User: How can a nanobody grip a site that mixes greasy helix side chains with glutamines, serines, tyrosines and an acidic loop residue? The target is a DUF7768 domain-containing protein from Caudoviricetes.

Target sequence: MILKVQEEQERPLKLSMDFTLDTERINNMNLVIIESPFAASETHTVEQHIEYARQCMRDSLMRGESPYASHLLYTQEGILDDLSPSERKMGIEAGFKWRDVSELTVFYVDYGYSSGMQLGLQDCINKRKPYEIRKILGE

Starting nanobody: QVQLVESGGGLVRTGGSLRLSCAASGSTDPILQVKWYRQAPGLQREWIATIFRFGPDTYASSVEGRFTGSRENEETVYLYLNNLEPEDTAVYYCEVDLMDDFEFYWGQGTQVTVSS

Backbone model:
Amino acid sequence: MILKVQEEQERPLKLSMDFTLDTERINNMNLVIIESPFAASETHTVEQHIEYARQCMRDSLMRGESPYASHLLYTQEGILDDLSPSERKMGIEAGFKWRDVSELTVFYVDYGYSSGMQLGLQDCINKRKPYEIRKILGE
Amino acid sequence: QVQLVESGGGLVRTGGSLRLSCAASGSTDPILQVKWYRQAPGLQREWIATIFRFGPDTYASSVEGRFTGSRENEETVYLYLNNLEPEDTAVYYCEVDLMDDFEFYWGQGTQVTVSS
Repeated sequence: MILKVQEEQERPLKLSMDFTLDTERINNMNLVIIESPFAASETHTVEQHIEYARQCMRDSLMRGESPYASHLLYTQEGILDDLSPSERKMGIEAGFKWRDVSELTVFYVDYGYSSGMQLGLQDCINKRKPYEIRKILGE
Repeated sequence: QVQLVESGGGLVRTGGSLRLSCAASGSTDPILQVKWYRQAPGLQREWIATIFRFGPDTYASSVEGRFTGSRENEETVYLYLNNLEPEDTAVYYCEVDLMDDFEFYWGQGTQVTVSS
């Protein structure tokens, strides 16, 4: 049988440039805690808050940050029920633990503050962690 | 048990002012936020203001510019009702969230009556 060793050794890995990770970019990204409303308010529904939080996550990613939004993650079906006081408390506490390893907390305030954001701000103060305020809608 | 007391209502003429008080007792947790509502006879309860521990307070468009909230201390929040109109006649309620207490508390309400 004919063996084509040299030709097959040059068979390219059909890797697109899309699969090449930039290790230096990853190492330089800041871990960012995203604070925005989730629960329905007098002016906005849960669905509106979820969509806004997704926009906040996108804004943070476009700035080159590594964002984490526990209120988007923990409230998915089958994880925690934010309408249960004990489960809401559990989710908030678990999310606050992630702040311990973050470089920044960002409060997105286009829809104002929520009770969860109030607690998040107090956690920043208690831990002496930096934070900043952002708006991304319209103005 | 946490007890919530609204006070400061009364009878006032059009254009007058009142200061409502929302006081929580029976807990060591400070107030995280207070929502003010009102209910006129035969109408559904209407949200009118939210007074936050942190950040700017928010108001319904029907009262913005006339009503102003403030925090007196960790257990008491005020709502200043200015330039009152007969349409402001209602029972006023506060709903209190305490810090680290994931339950909501309501009072019995305080009556505001605005006469022409």

Model: It has to cover nonpolar surface while leaving partners for the polar groups it buries. All structures and binding effects here are computed, and none is measured. Numbering runs sequentially along each chain, without an antibody scheme.

At the start, the binder's CDR2 lies against the target's Y113 and the helix from Q118 to I125. L32 in CDR1 and M99 and F102 in CDR3 add contacts, while binder K35, Y37 and W47 meet target E42.

User: What does P56R do in CDR2?

Model: Binder P56 rests against target Y113. Replacing it makes the mutant less likely to bind, by the model, so the start remains the working design. R56 has no reliably predicted placement, which leaves the cause uncertain, though a flexible, charged chain may be a poor substitute for a compact ring beside tyrosine.

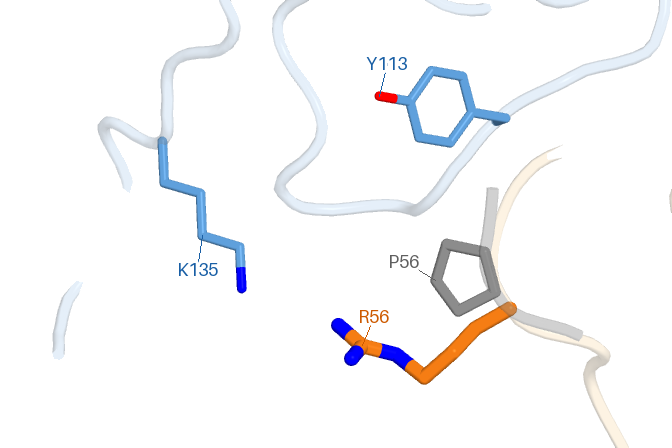
P56R is shown near target Y113 and K135, with the old side chain gray, the new one orange and target residues blue. Dashes in these pictures mark polar contacts in a single prediction; the description keeps to bonds found in a majority of the models.

User: And D97E in CDR3?

Model: D97 only grazes target S115. Computed binding goes up, and this mutant becomes the working design. E97 also just grazes S115, while binder K35 gains packing against target E42. The longer acid may settle its neighbors, but its own contacts don't explain the gain.

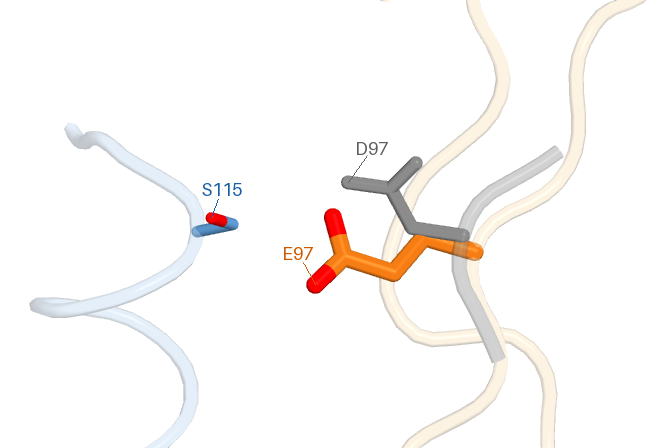
D97E is shown with target S115.

User: What about T58Q?

Model: T58, in CDR2, makes no lasting contact with the target. The mutant is about level by the score and is not kept. Q58 brushes target Y111 and G112, probably too lightly to matter.

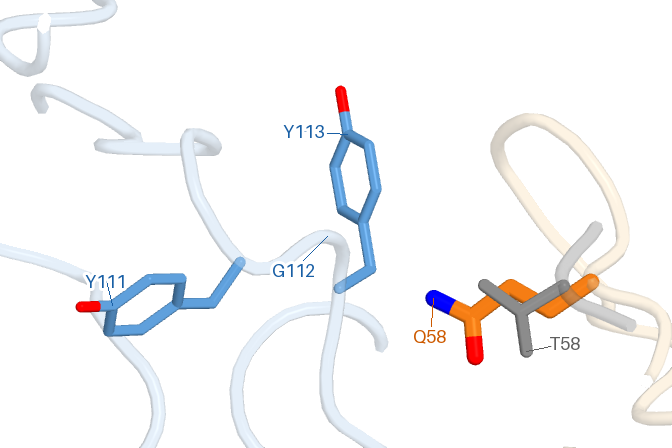
T58Q is shown with target Y111, G112 and Y113.

User: How does G55P fare?

Model: G55, also in CDR2, lightly touches target Y113. The mutant is expected to be a much stronger binder and becomes the working design. P55 touches Y113 just as lightly, but binder F52 now also meets target S114. Proline restricts the backbone, so it may hold the loop in a shape that suits the site.

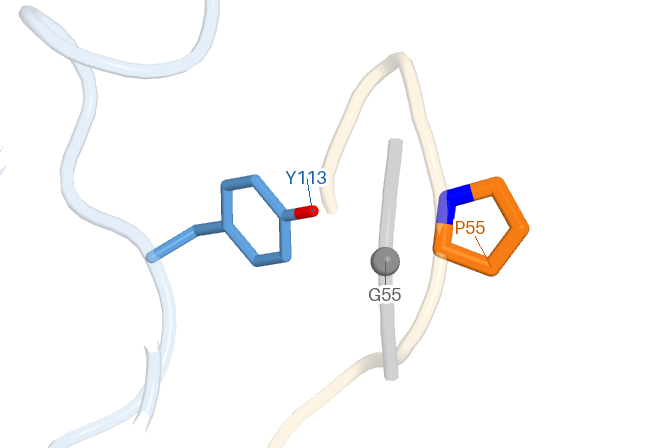
G55P is shown with target Y113.

User: What happens with F102M?

Model: F102, in CDR3, lies against target R88, K89, I92 and L119. Computed binding is essentially unchanged, and the edit is left behind. M102 keeps the first three contacts and trades L119 for P85, suggesting that this patch doesn't require an aromatic ring.

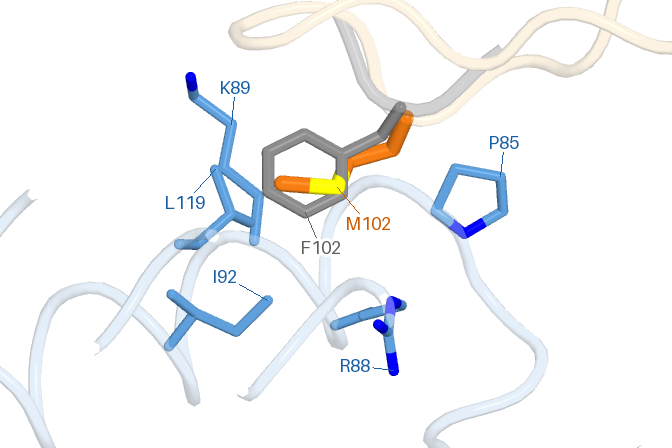
F102M is shown with target P85, R88, K89, I92 and L119.

User: And F52W+T58Q+F102L together?

Model: Beforehand, binder F52 contacts target Y113, S114 and Q118, T58 has no stable partner, and F102 covers the patch around I92. The combination is superior by the score, so all three edits enter the working design.

W52 adds target S115 to its contacts, and binder Q33 gains a hydrogen bond to that serine. Q58 skims Y111 through Y113, while L102 only grazes I92 and L119. The larger indole may fill the site better, but no single edit can take the credit.

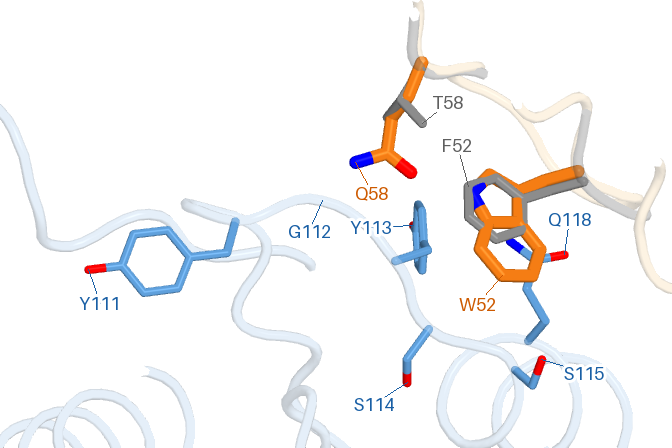
F52W and T58Q are shown with target Y111, G112, Y113, S114, S115 and Q118.

User: What does W52Y do?

Model: W52 spans target Y113, S114, S115 and Q118. Computed binding goes down sharply, so tryptophan stays. Y52 forms a hydrogen bond to the Y113 backbone and still contacts Y113, S114 and Q118, but it loses S115, and binder Q33 loses its bond there too. The new polar contact apparently cannot make up for the indole's broader coverage.

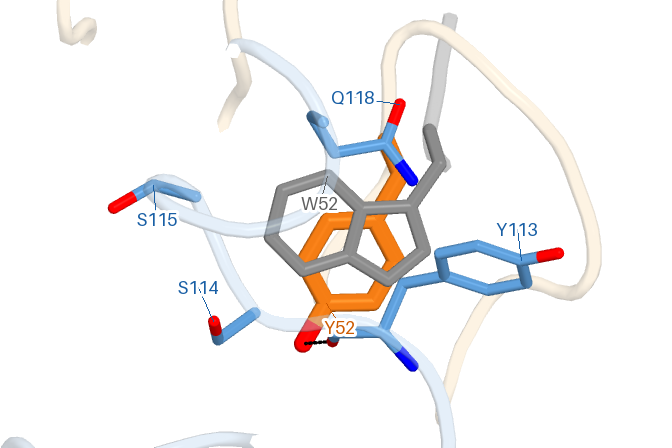
W52Y is shown with target Y113, S114, S115 and Q118.

User: What about R53L next door?

Model: In the working design, R53 makes a backbone hydrogen bond with target Q118 and another hydrogen bond with Q122. The model rates the mutant less likely to bind, and arginine is retained. L53 preserves the backbone bond but loses Q122, probably because leucine has no polar group to offer the glutamine.

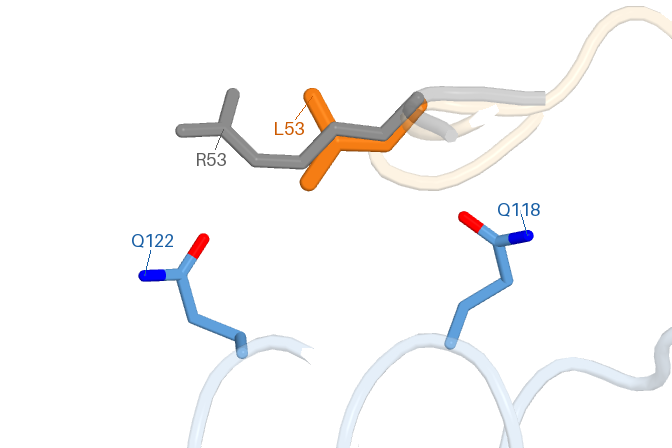
R53L is shown with target Q118 and Q122.

User: How does F54I compare?

Model: F54, in CDR2, lies along target Q118, L121, Q122 and I125, with a backbone hydrogen bond to Q118. This mutant is inferior by the score and is set aside. I54 keeps the bond but packs against only L121 and Q122. Binder L32 also loses its contact with Q118, and R53 its backbone bond there. A short, branched side chain seems unable to cover this helix face.

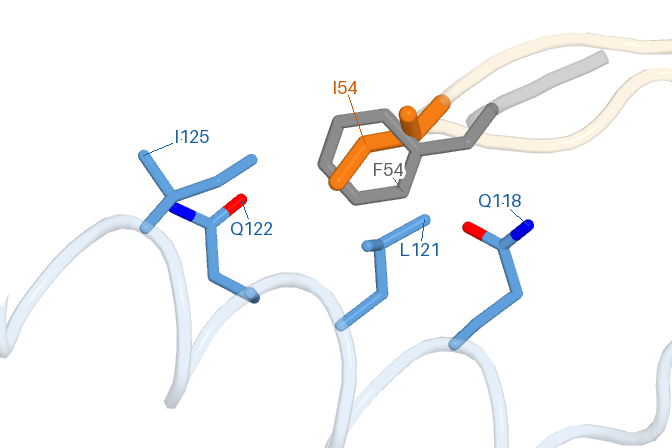
F54I is shown with target Q118, L121, Q122 and I125.

User: And F54L?

Model: It replaces the same ring along the target helix. A weaker binder is expected, so F54 stays. L54 keeps the backbone bond and reaches L121, Q122 and I125, and binder Y37 gains packing against E42. Yet packing on Q118 is lost, along with the same L32 and R53 contacts. Both aliphatic edits suggest that the flat ring helps organize the binder around Q118.

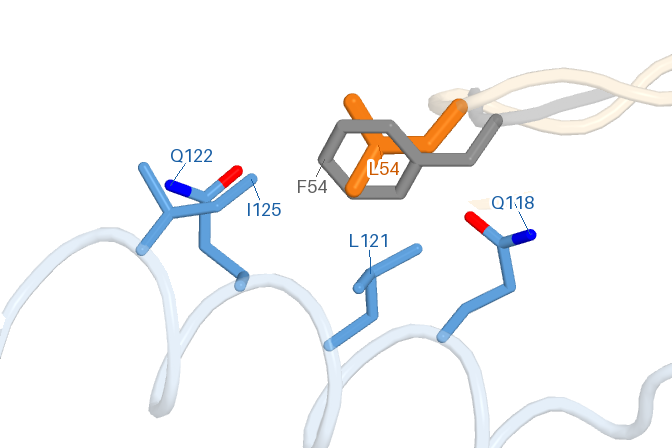
F54L is shown with target Q118, L121, Q122 and I125.

User: What comes of Q58Y?

Model: Q58 skims target Y111, G112 and Y113. Computed binding goes down, and the working design keeps glutamine. Y58 only brushes G112 and Y113, while the salt bridge from binder K35 to target E42 and the R53 backbone bond to Q118 disappear. The bulky ring may shift the binder without gaining a useful contact.

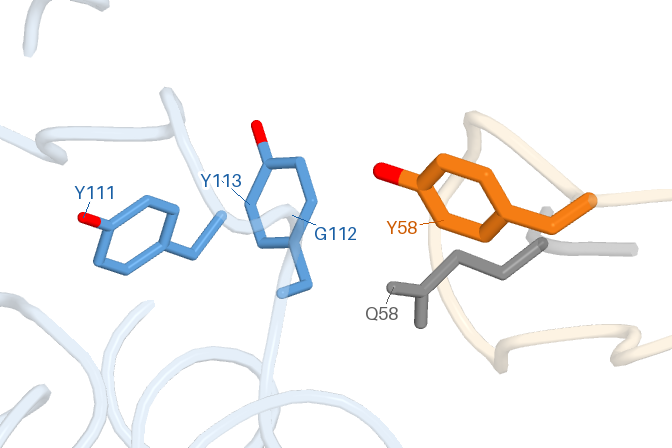
Q58Y is shown with target Y111, G112 and Y113.

User: What does M99L do in CDR3?

Model: M99 leans against target Q122. By the model, the mutant is about as likely to bind, and methionine stays. L99 makes the same contact, so either nonpolar side chain appears adequate.

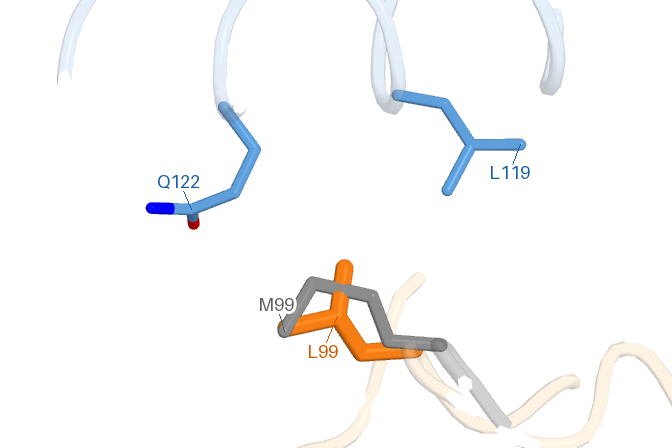
M99L is shown with target L119 and Q122.

User: What about F54Y+E97T+L102W?

Model: F54 covers the target helix from Q118 to I125, E97 by now hydrogen-bonds to S115, and L102 grazes I92 and L119. The mutant is far inferior by the score, and none of its edits is kept.

Y54 retains the ring's contacts and adds a hydrogen bond to Q122, while W102 lies against R88, K89, I92 and L119. However, T97 has no steady partner, and binder Q33 also loses its bond to S115. Stripping that serine of both partners is a plausible cause, although the three edits can't be separated.

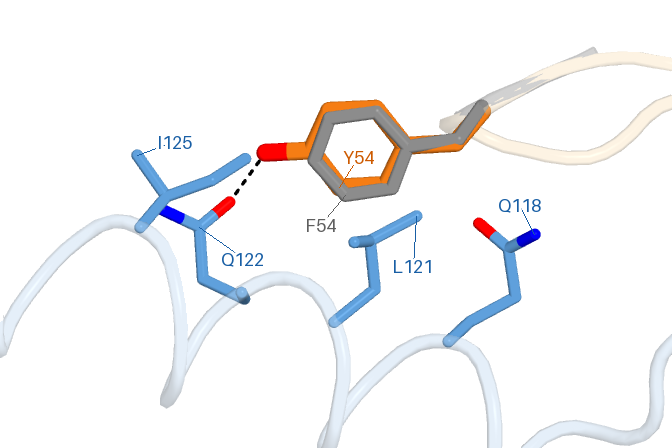
F54Y is shown with target Q118, L121, Q122 and I125.

User: And W52F+R53G+F54E?

Model: These CDR2 residues together contact target Y113 through S115 and the helix from Q118 to I125. The mutant is expected to bind more weakly, leaving the working design unchanged.

F52 contacts Y113, S114 and Q118, with a backbone bond to Q118, but misses S115. G53 loses steady contact, and E54 merely brushes Q118 and L121. Elsewhere, binder L32 gains a backbone bond to Q118 and P55 settles against Y113, while Q33 trades its S115 bond for packing and M99 leaves Q122. Reduced helix coverage probably contributes, but the blame can't be assigned to one edit.

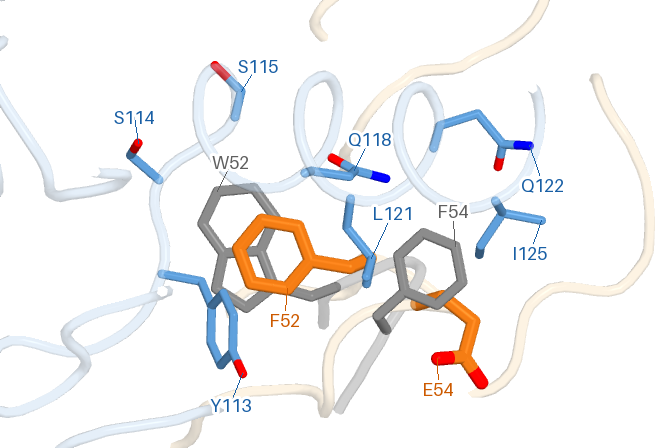
W52F and F54E are shown with target Y113, S114, S115, Q118, L121, Q122 and I125.

User: How does Q58D fare?

Model: Q58 lightly touches target Y111 through Y113. Computed binding holds roughly steady, and the edit is not adopted. D58 has no persistent target contact, again suggesting that those light touches contribute little.

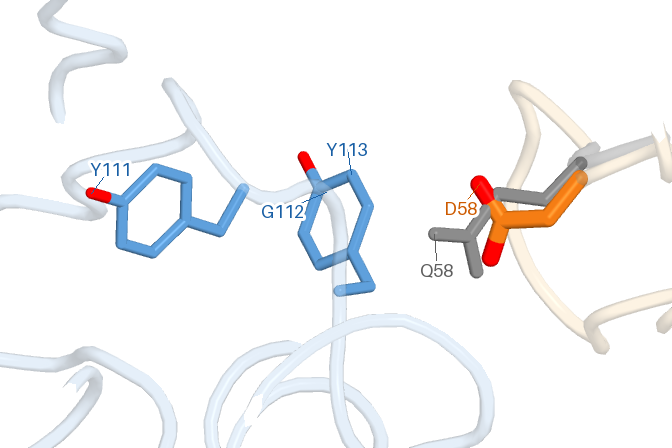
Q58D is shown with target Y111, G112 and Y113.

User: Which design is best overall, and what does this target want?

Model: The best is the working design, F52W+G55P+T58Q+D97E+F102L. It is far superior to the start by the score, and its interface is predicted with confidence.

Final sequence: QVQLVESGGGLVRTGGSLRLSCAASGSTDPILQVKWYRQAPGLQREWIATIWRFPPDQYASSVEGRFTGSRENEETVYLYLNNLEPEDTAVYYCEVELMDDLEFYWGQGTQVTVSS

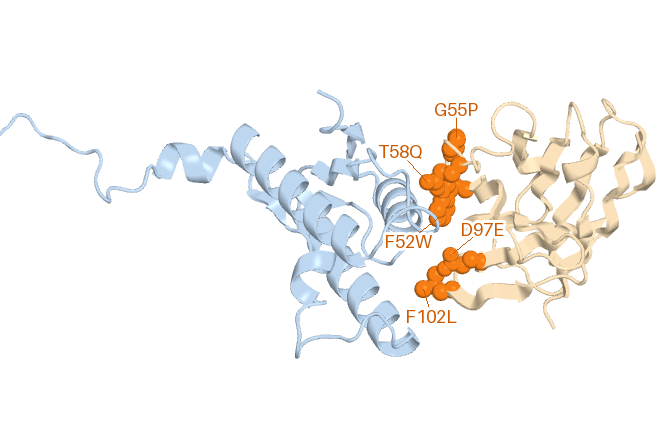
The final complex is shown with the target pale blue, the binder pale orange and side chains that differ from the start as orange spheres.

The predictions favor a CDR2 with tryptophan at 52 across target Y113 to Q118, arginine at 53 bonding to Q122, phenylalanine at 54 along the helix, and prolines at 55 and 56. They also favor keeping binder Q33 and E97 as polar partners for target S115. Binder L32 against the helix and K35, Y37 and W47 around target E42 complete the interface, though none is edited directly.

There is more latitude at binder 99 and 102, where methionine does about as well as leucine and phenylalanine, respectively, and at 58, which accepts threonine, glutamine or aspartate. The predictions argue against tyrosine at 52 or 58, leucine at 53, aliphatic replacements at 54, arginine at 56, and changes that cost target S115 its hydrogen bonds.